An arginine reached out from a helix of our target, a bacterial nuclease, beside a loop whose backbone offered hydrogen bonds. Across this patch lay a 94-residue minibinder.

The target sequence was: MTKRWVINASPIISLTKIDRIHLLEQLCDKMVIPQGVADEIKLGGYNDSAAIWIEKHAQPFIQPVSVIDPKVANWDLGLGESHVLSWAIEHSGYEAVLDDLAARKAAKVLQIPVRGTISVVILAKQQGFITSVREDLESLIEVGLRISPTLMKQAIALAGEA

The starting binder was: DEDEEEEERIERLVRRLARLSFPERIEELKEMIAEVNADGAEELIEIIRKLAEYLGSNAEKFFSSLPPVVRKNPRLFDEFVMLLESYYEERESQ

Structure prediction before any mutation:
């Protein structure tokens, strides 16, 4: 029941755009945003909803990552993704929350538990924090999150909405 | 030893489940889900994962049939969501 999440940029960007960023704190007991992830988001500028949220609200969750694990470095991922996976290797019990397919593949090979933004929505529905998985997933697609069409269909069914 | 014996037991169970007709397979899995306790959820997810791999492209109907029963077990549901993502993200990336 205790959830520990280390969060990549894509879930933060997508969830802020649909006004659902609060779900991350509602669903996990420990949340970490690596400094590399926070830095990447801040480059979005002052008019970016995710950059604003990082600046105003994320500070308690931001943690430094001093070393990228050599096993992670071999994958040539972005800085944020490399920080996320390195955190999860160093700190047992963390799940990586990220969407990029290359990063998800790296996590599986490295035996790091991984979830995408779609999991946040599905689990939020299960906990009663949102009313519709379909609506929130459609909103995520509209703001640019790539979601497998088959996975979306199965997520809606898993939520009891099909 | 114990880990090897348990893995062999799981593999035999997976092969037996894979040979059942679809209705029989679903009914047996429903019974297993109903009997699972908090400590058994991880083993049951491993059985479901291996079964999905064994079924290959035929696993889609299998995943669509289990949601009602897995929703009743919070630990199983949580793990099933992760399994669902892994399964479909890998197959659609090809």
């Amino acid at each position: 029941m205790t959830k520990r999440w280390v969060i990549n940029a894509s879930p933060i960007i997508s969830l802020t755009k649909i006004d659902r960023i609060h779900l991350l704190e509602q669903l996990c007991d420990k949340m970490v945003i690596p400094q590399g992830v926070a830095d990447e988001i801040k480059l979005g500028g002052y008019n970016d909803s995710a950059a604003i949220w990082i600046e105003k609200h994320a500070q308690p969750f931001i943690q430094p990552v001093s070393v990228i694990d050599p096993k992670v470095a071999n994958w040539d991922l972005g800085l944020g993704e490399s920080h996320v996976l390195s955190w999860a290797i160093e700190h047992s019990g963390y799940e990586a929350v990220l969407d990029d397919l290359a990063a998800r593949k790296a996590a599986k090979v490295l035996q790091i538990p991984v979830r995408g933004t779609i999991s946040v929505v599905i689990l939020a529905k299960q906990q009663g924090f949102i009313t519709s998985v379909r609506e929130d997933l459609e909103s995520l697609i509209e703001v640019g999150l790539r979601i497998s069409p088959t996975l979306m269909k199965q997520a809606i069914a898993l939520a009891g909405e099909a | 030893d114990e880990d090897e014996e348990e893995e062999e037991r799981i593999e035999r169970l997976v092969r037996r489940l894979a040979r059942l007709s679809f209705p029989e397979r679903i009914e047996e899995l429903k019974e297993m889900i109903a009997e699972v306790n908090a400590d058994g959820a991880e083993e049951l997810i491993e059985i479901i994962r291996k079964l999905a791999e064994y079924l290959g492209s035929n696993a889609e109907k299998f995943f669509s049939s289990l949601p009602p029963v897995v929703r009743k077990n919070p630990r199983l549901f949580d793990e099933f969501v992760m399994l669902l993502e892994s399964y479909y993200e890998e197959r659609e990336s090809q």

Every structure and binding change here was computed by a predictive model, and none was measured.

That arginine was the target's R104, and it formed a salt bridge with binder E85, on the fifth helix. Along the same helix, F77, F80 and V81 covered a greasy patch around target I122 and L158, while L84 and Y88 met L151 and Q154. The fourth helix touched the edge of the site.

For the L84K, E92G mutant, predicted binding was far worse than for the start. It could not be placed reliably, so any explanation was inference. Lysine put a charge where leucine had rested against target L151 and Q154, and glycine removed the side chain that hydrogen-bonded to S148 and T150.

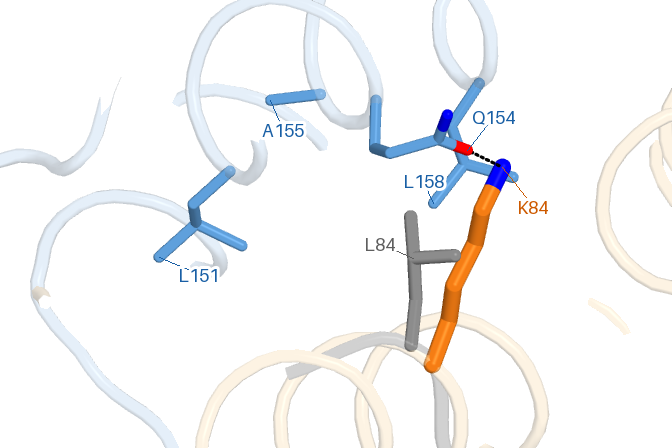
L84K near target L151 and Q154, with the old side chain gray, the new one orange and target residues blue. Here and below, any dashes link polar atoms that lie close in one sampled model; the text follows the consensus of the predictions, so the two can differ.

With D78Q and E90Y in place, the binder was predicted to underperform the starting design. On the fifth helix, neutral Q78 gave up salt bridges to target K3 and R115, and Y90 lost the one to K108. These basic residues probably preferred acidic partners.

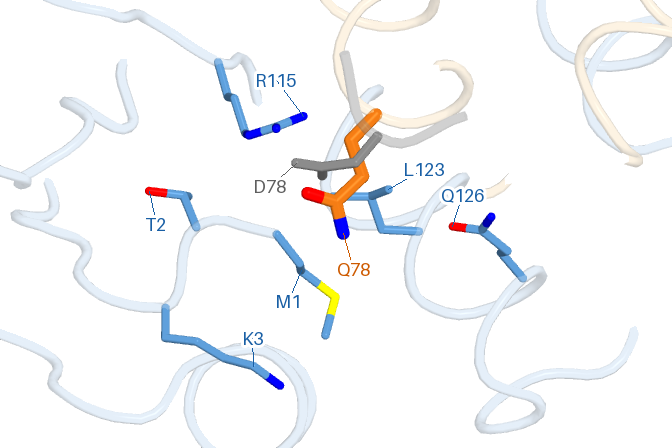
D78Q beside target K3, R115 and L123.

Following S64R and E85Y, the modelled complex was far less stable. No dependable pose emerged. Binder S64 had only grazed target Q154, whereas E85 had bonded to R104, S119 and the G116 backbone, making its loss the likelier cause.

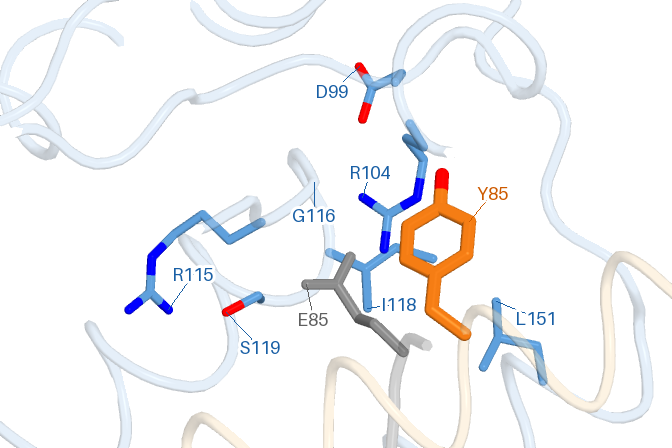
E85Y among target R104, G116 and S119.

For the R71T, L84I mutant, predicted binding was about the same, and the start was retained. On the fourth helix, position 71 traded hydrogen bonds to the target's A157 and L158 backbone for a backbone bond with Q126. I84 stayed hydrophobic, leaning on L158 instead.

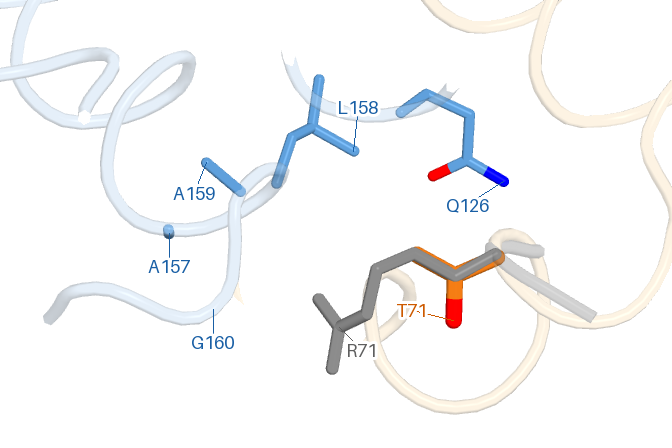
R71T near target Q126, A157 and L158.

With E85A and S86A in place, the binder was predicted to fall far short of the best design so far. Its position on the target was uncertain. Alanine side chains could supply neither the polar network of E85 nor the hydrogen bond from S86 to target K108.

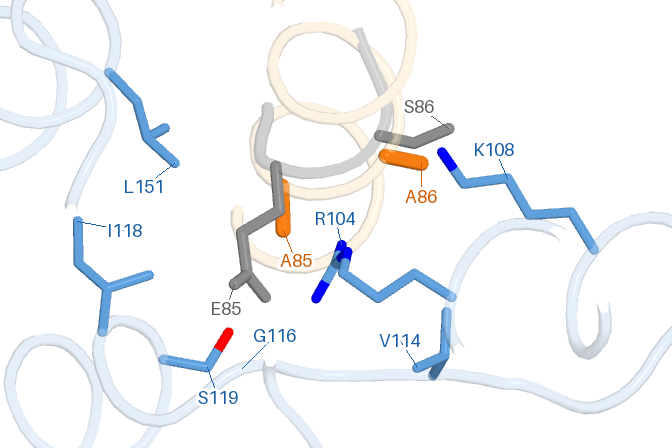
E85A and S86A, laid onto the earlier pose, near target R104, K108 and G116.

Following E85Y and S86E, the computed complex was far less stable. Y85 lay against target R104, I118 and L151, but the glutamate's salt bridge and hydrogen bonds were gone. A new bridge from E86 to K108 apparently could not compensate.

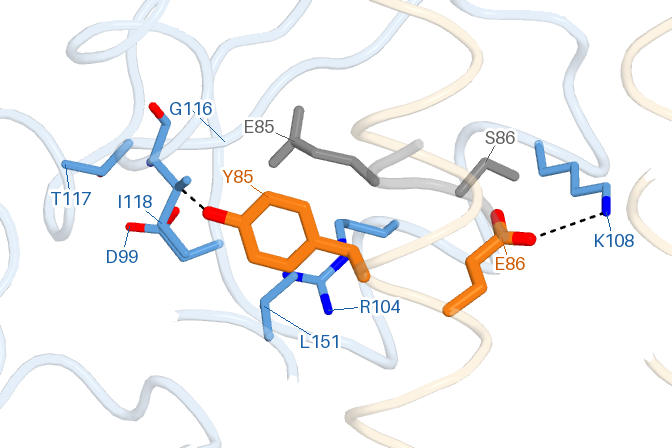
E85Y and S86E beside target R104, K108 and I118.

For the M82W, Y88N mutant, predicted binding was far worse. The bulky W82 moved from target P113 and R115 to K108 and V114. The small N88 gained hydrogen bonds around S148 but no longer covered T150 and Q154. Either change could have spoiled the fit.

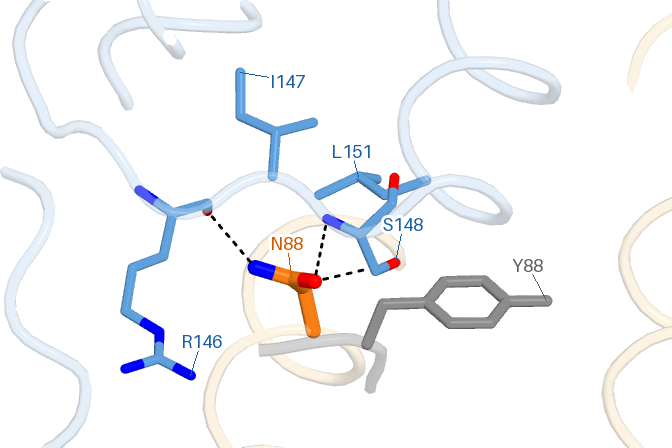
Y88N near target R146, S148 and L151, with the old binder laid onto the new pose.

With F77Y in place, the binder was predicted to roughly match the best design so far, which stayed unchanged. The ring still nestled among target I122, L123, Q126 and L158, and the added hydroxyl seemed merely tolerated.

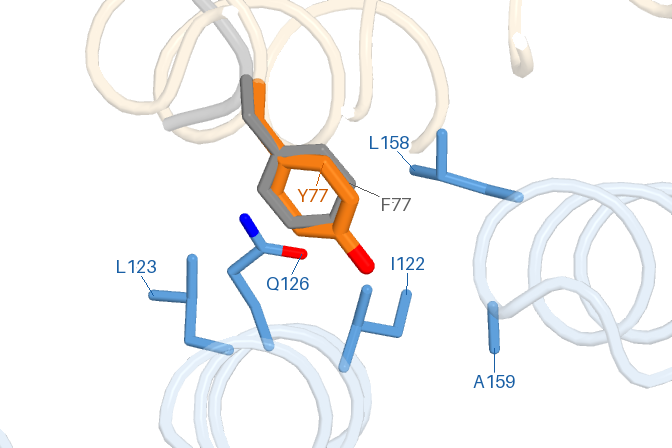
F77Y among target I122, L123, Q126 and L158.

Following S64L, the modelled complex was more stable, and this mutant became the best design so far. Where serine had brushed target Q154, leucine settled against it from the fourth helix, plausibly burying more surface. Binder E60 also gained bonds to K153 and Q154, though those had appeared with F77Y without benefit.

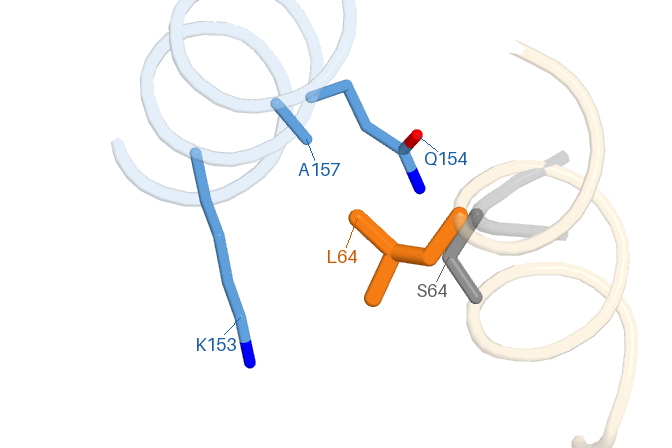
S64L beside target K153, Q154 and A157.

For the F80I, S86R mutant, predicted binding was far worse than with S64L alone. Isoleucine scarcely reached target L158, which the phenylalanine ring had covered. Arginine replaced a hydrogen bond to K108 with a neighboring positive charge. Lost packing and repulsion could both have contributed.

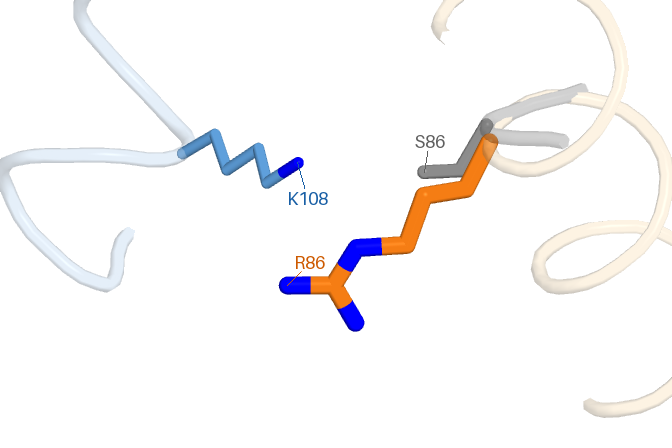
S86R next to target K108.

With E60D and E89M in place, the binder was predicted to outperform the best design so far, and both mutations were kept. On the fourth helix, D60 retained a backbone hydrogen bond with target Q154 but lost the salt bridge to K153. M89 gave up a bridge to R104 while staying against it and L101. Methionine may have suited that leucine and the arginine's hydrocarbon stem, but the pair left the credit unassigned.

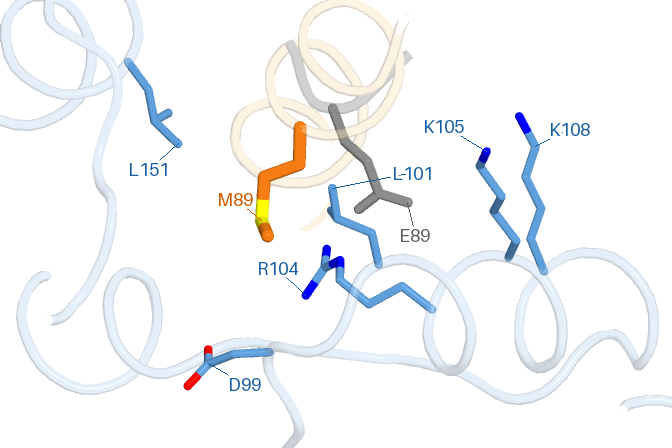
E89M near target L101 and R104.

Following M82I and L84Q, the computed complex was less stable. The shorter, branched I82 lost touch with target P113. Polar Q84 hydrogen-bonded to Q154 but left L158. The new bond apparently did not repay the lost hydrophobic contact.

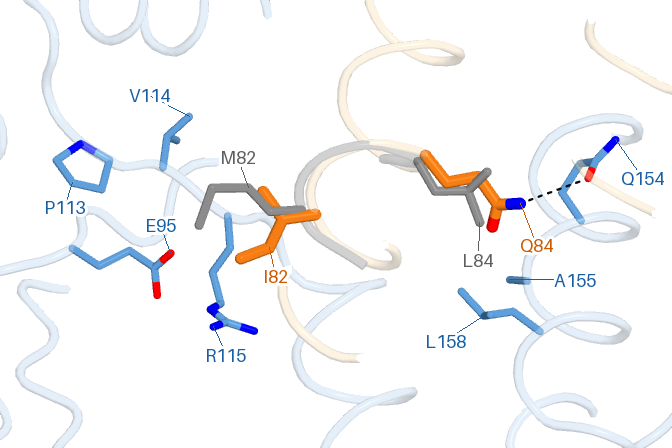
M82I and L84Q near target P113, R115, Q154 and L158.

For the S57E, S93A mutant, predicted binding hardly changed, and neither mutation was kept. Both sat on the margins: binder position 57 had no lasting contact before or after, and position 93 only skimmed target L101.

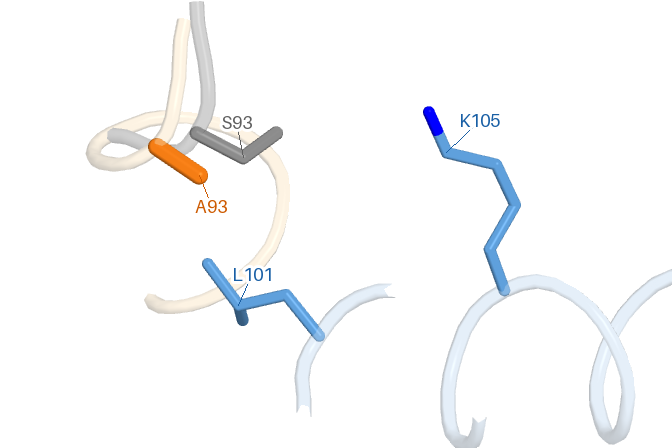
S93A near target L101 and K105.

With D60E in place, the binder was predicted to underperform the best design so far. This reversal restored the salt bridge to target K153, so the contacts did not explain the decline. It did isolate position 60, where aspartate was favored in this background.

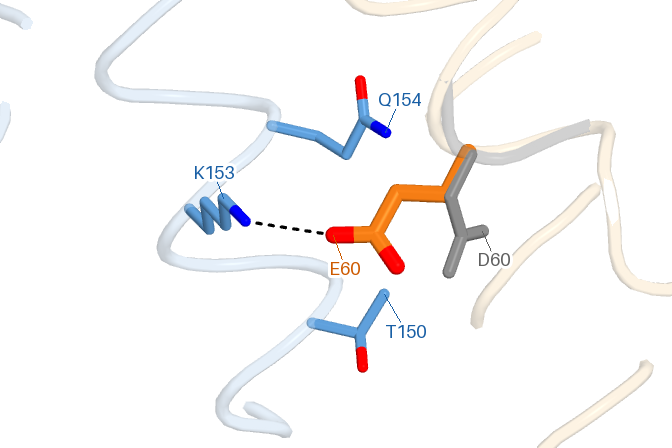
D60E beside target T150, K153 and Q154.

Following E85L, the modelled complex was far less stable. Leucine touched target I118, S119 and L151, but could not pair with R104 or accept hydrogen bonds from G116 and S119. This lone mutation suggested that the pocket needed the carboxylate, consistent with the tyrosine and alanine mutants.

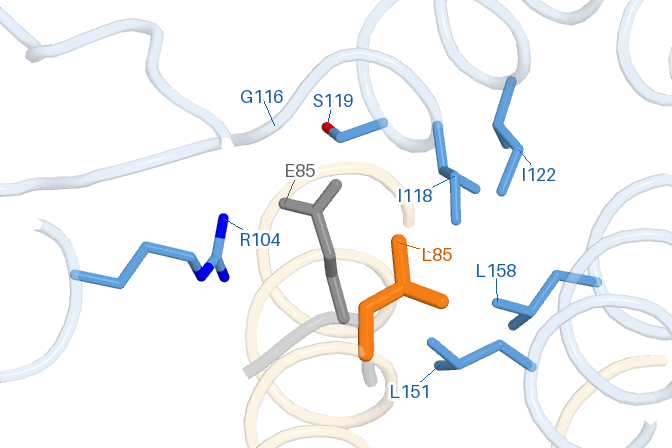
E85L among target R104, G116, I118 and S119.

For the P67N, E92D mutant, predicted binding was better, and both mutations were carried forward. On the fourth helix, N67 stayed against target L158 but left A157, while D92 preserved the hydrogen bond to S148. The contacts offered no clear reason for the gain, and neither mutation was tested alone.

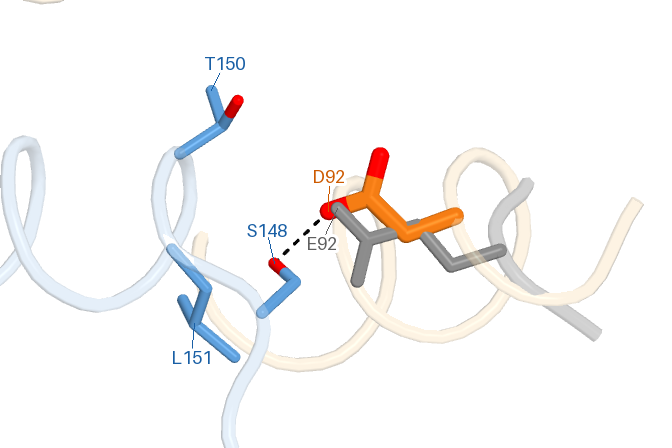
E92D near target S148 and T150.

That made the best design overall, carrying E60D, S64L, P67N, E89M and E92D. It had a confidently modelled interface and was predicted to bind far better than the start.

Its sequence was: DEDEEEEERIERLVRRLARLSFPERIEELKEMIAEVNADGAEELIEIIRKLAEYLGSNADKFFLSLNPVVRKNPRLFDEFVMLLESYYMERDSQ

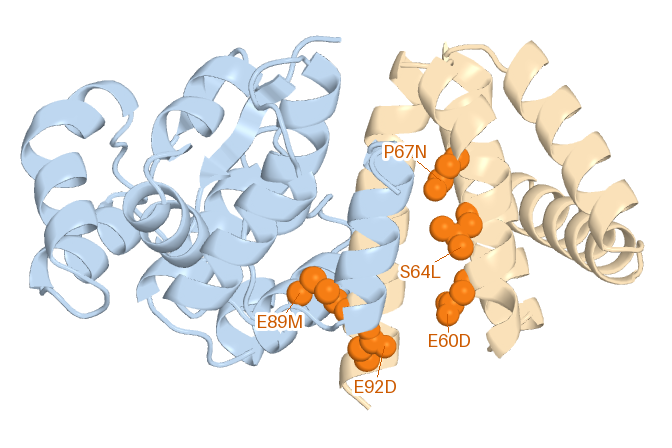
The final complex, with the target pale blue, the binder pale orange and side chains that differ from the start as orange spheres.

So what did this target want? Above all, the predictions favored glutamate at binder position 85, engaging target R104, S119 and the backbone around G116. They also favored leucine at 64 against Q154, aspartate over glutamate at 60, and an aromatic ring at 77, either phenylalanine or tyrosine, by I122 and L158.

Paired mutations gave more tentative support to hydrophobic binder side chains at 80, 82, 84 and 89, tyrosine at 88, asparagine at 67, and acids at 78, 90 and 92, facing target R115, K108 and S148 respectively. The predictions argued against replacing E85 and, less firmly, against a polar residue at 84 or a positive charge facing K108. An extra salt bridge or hydrogen bond was no guarantee of better predicted binding.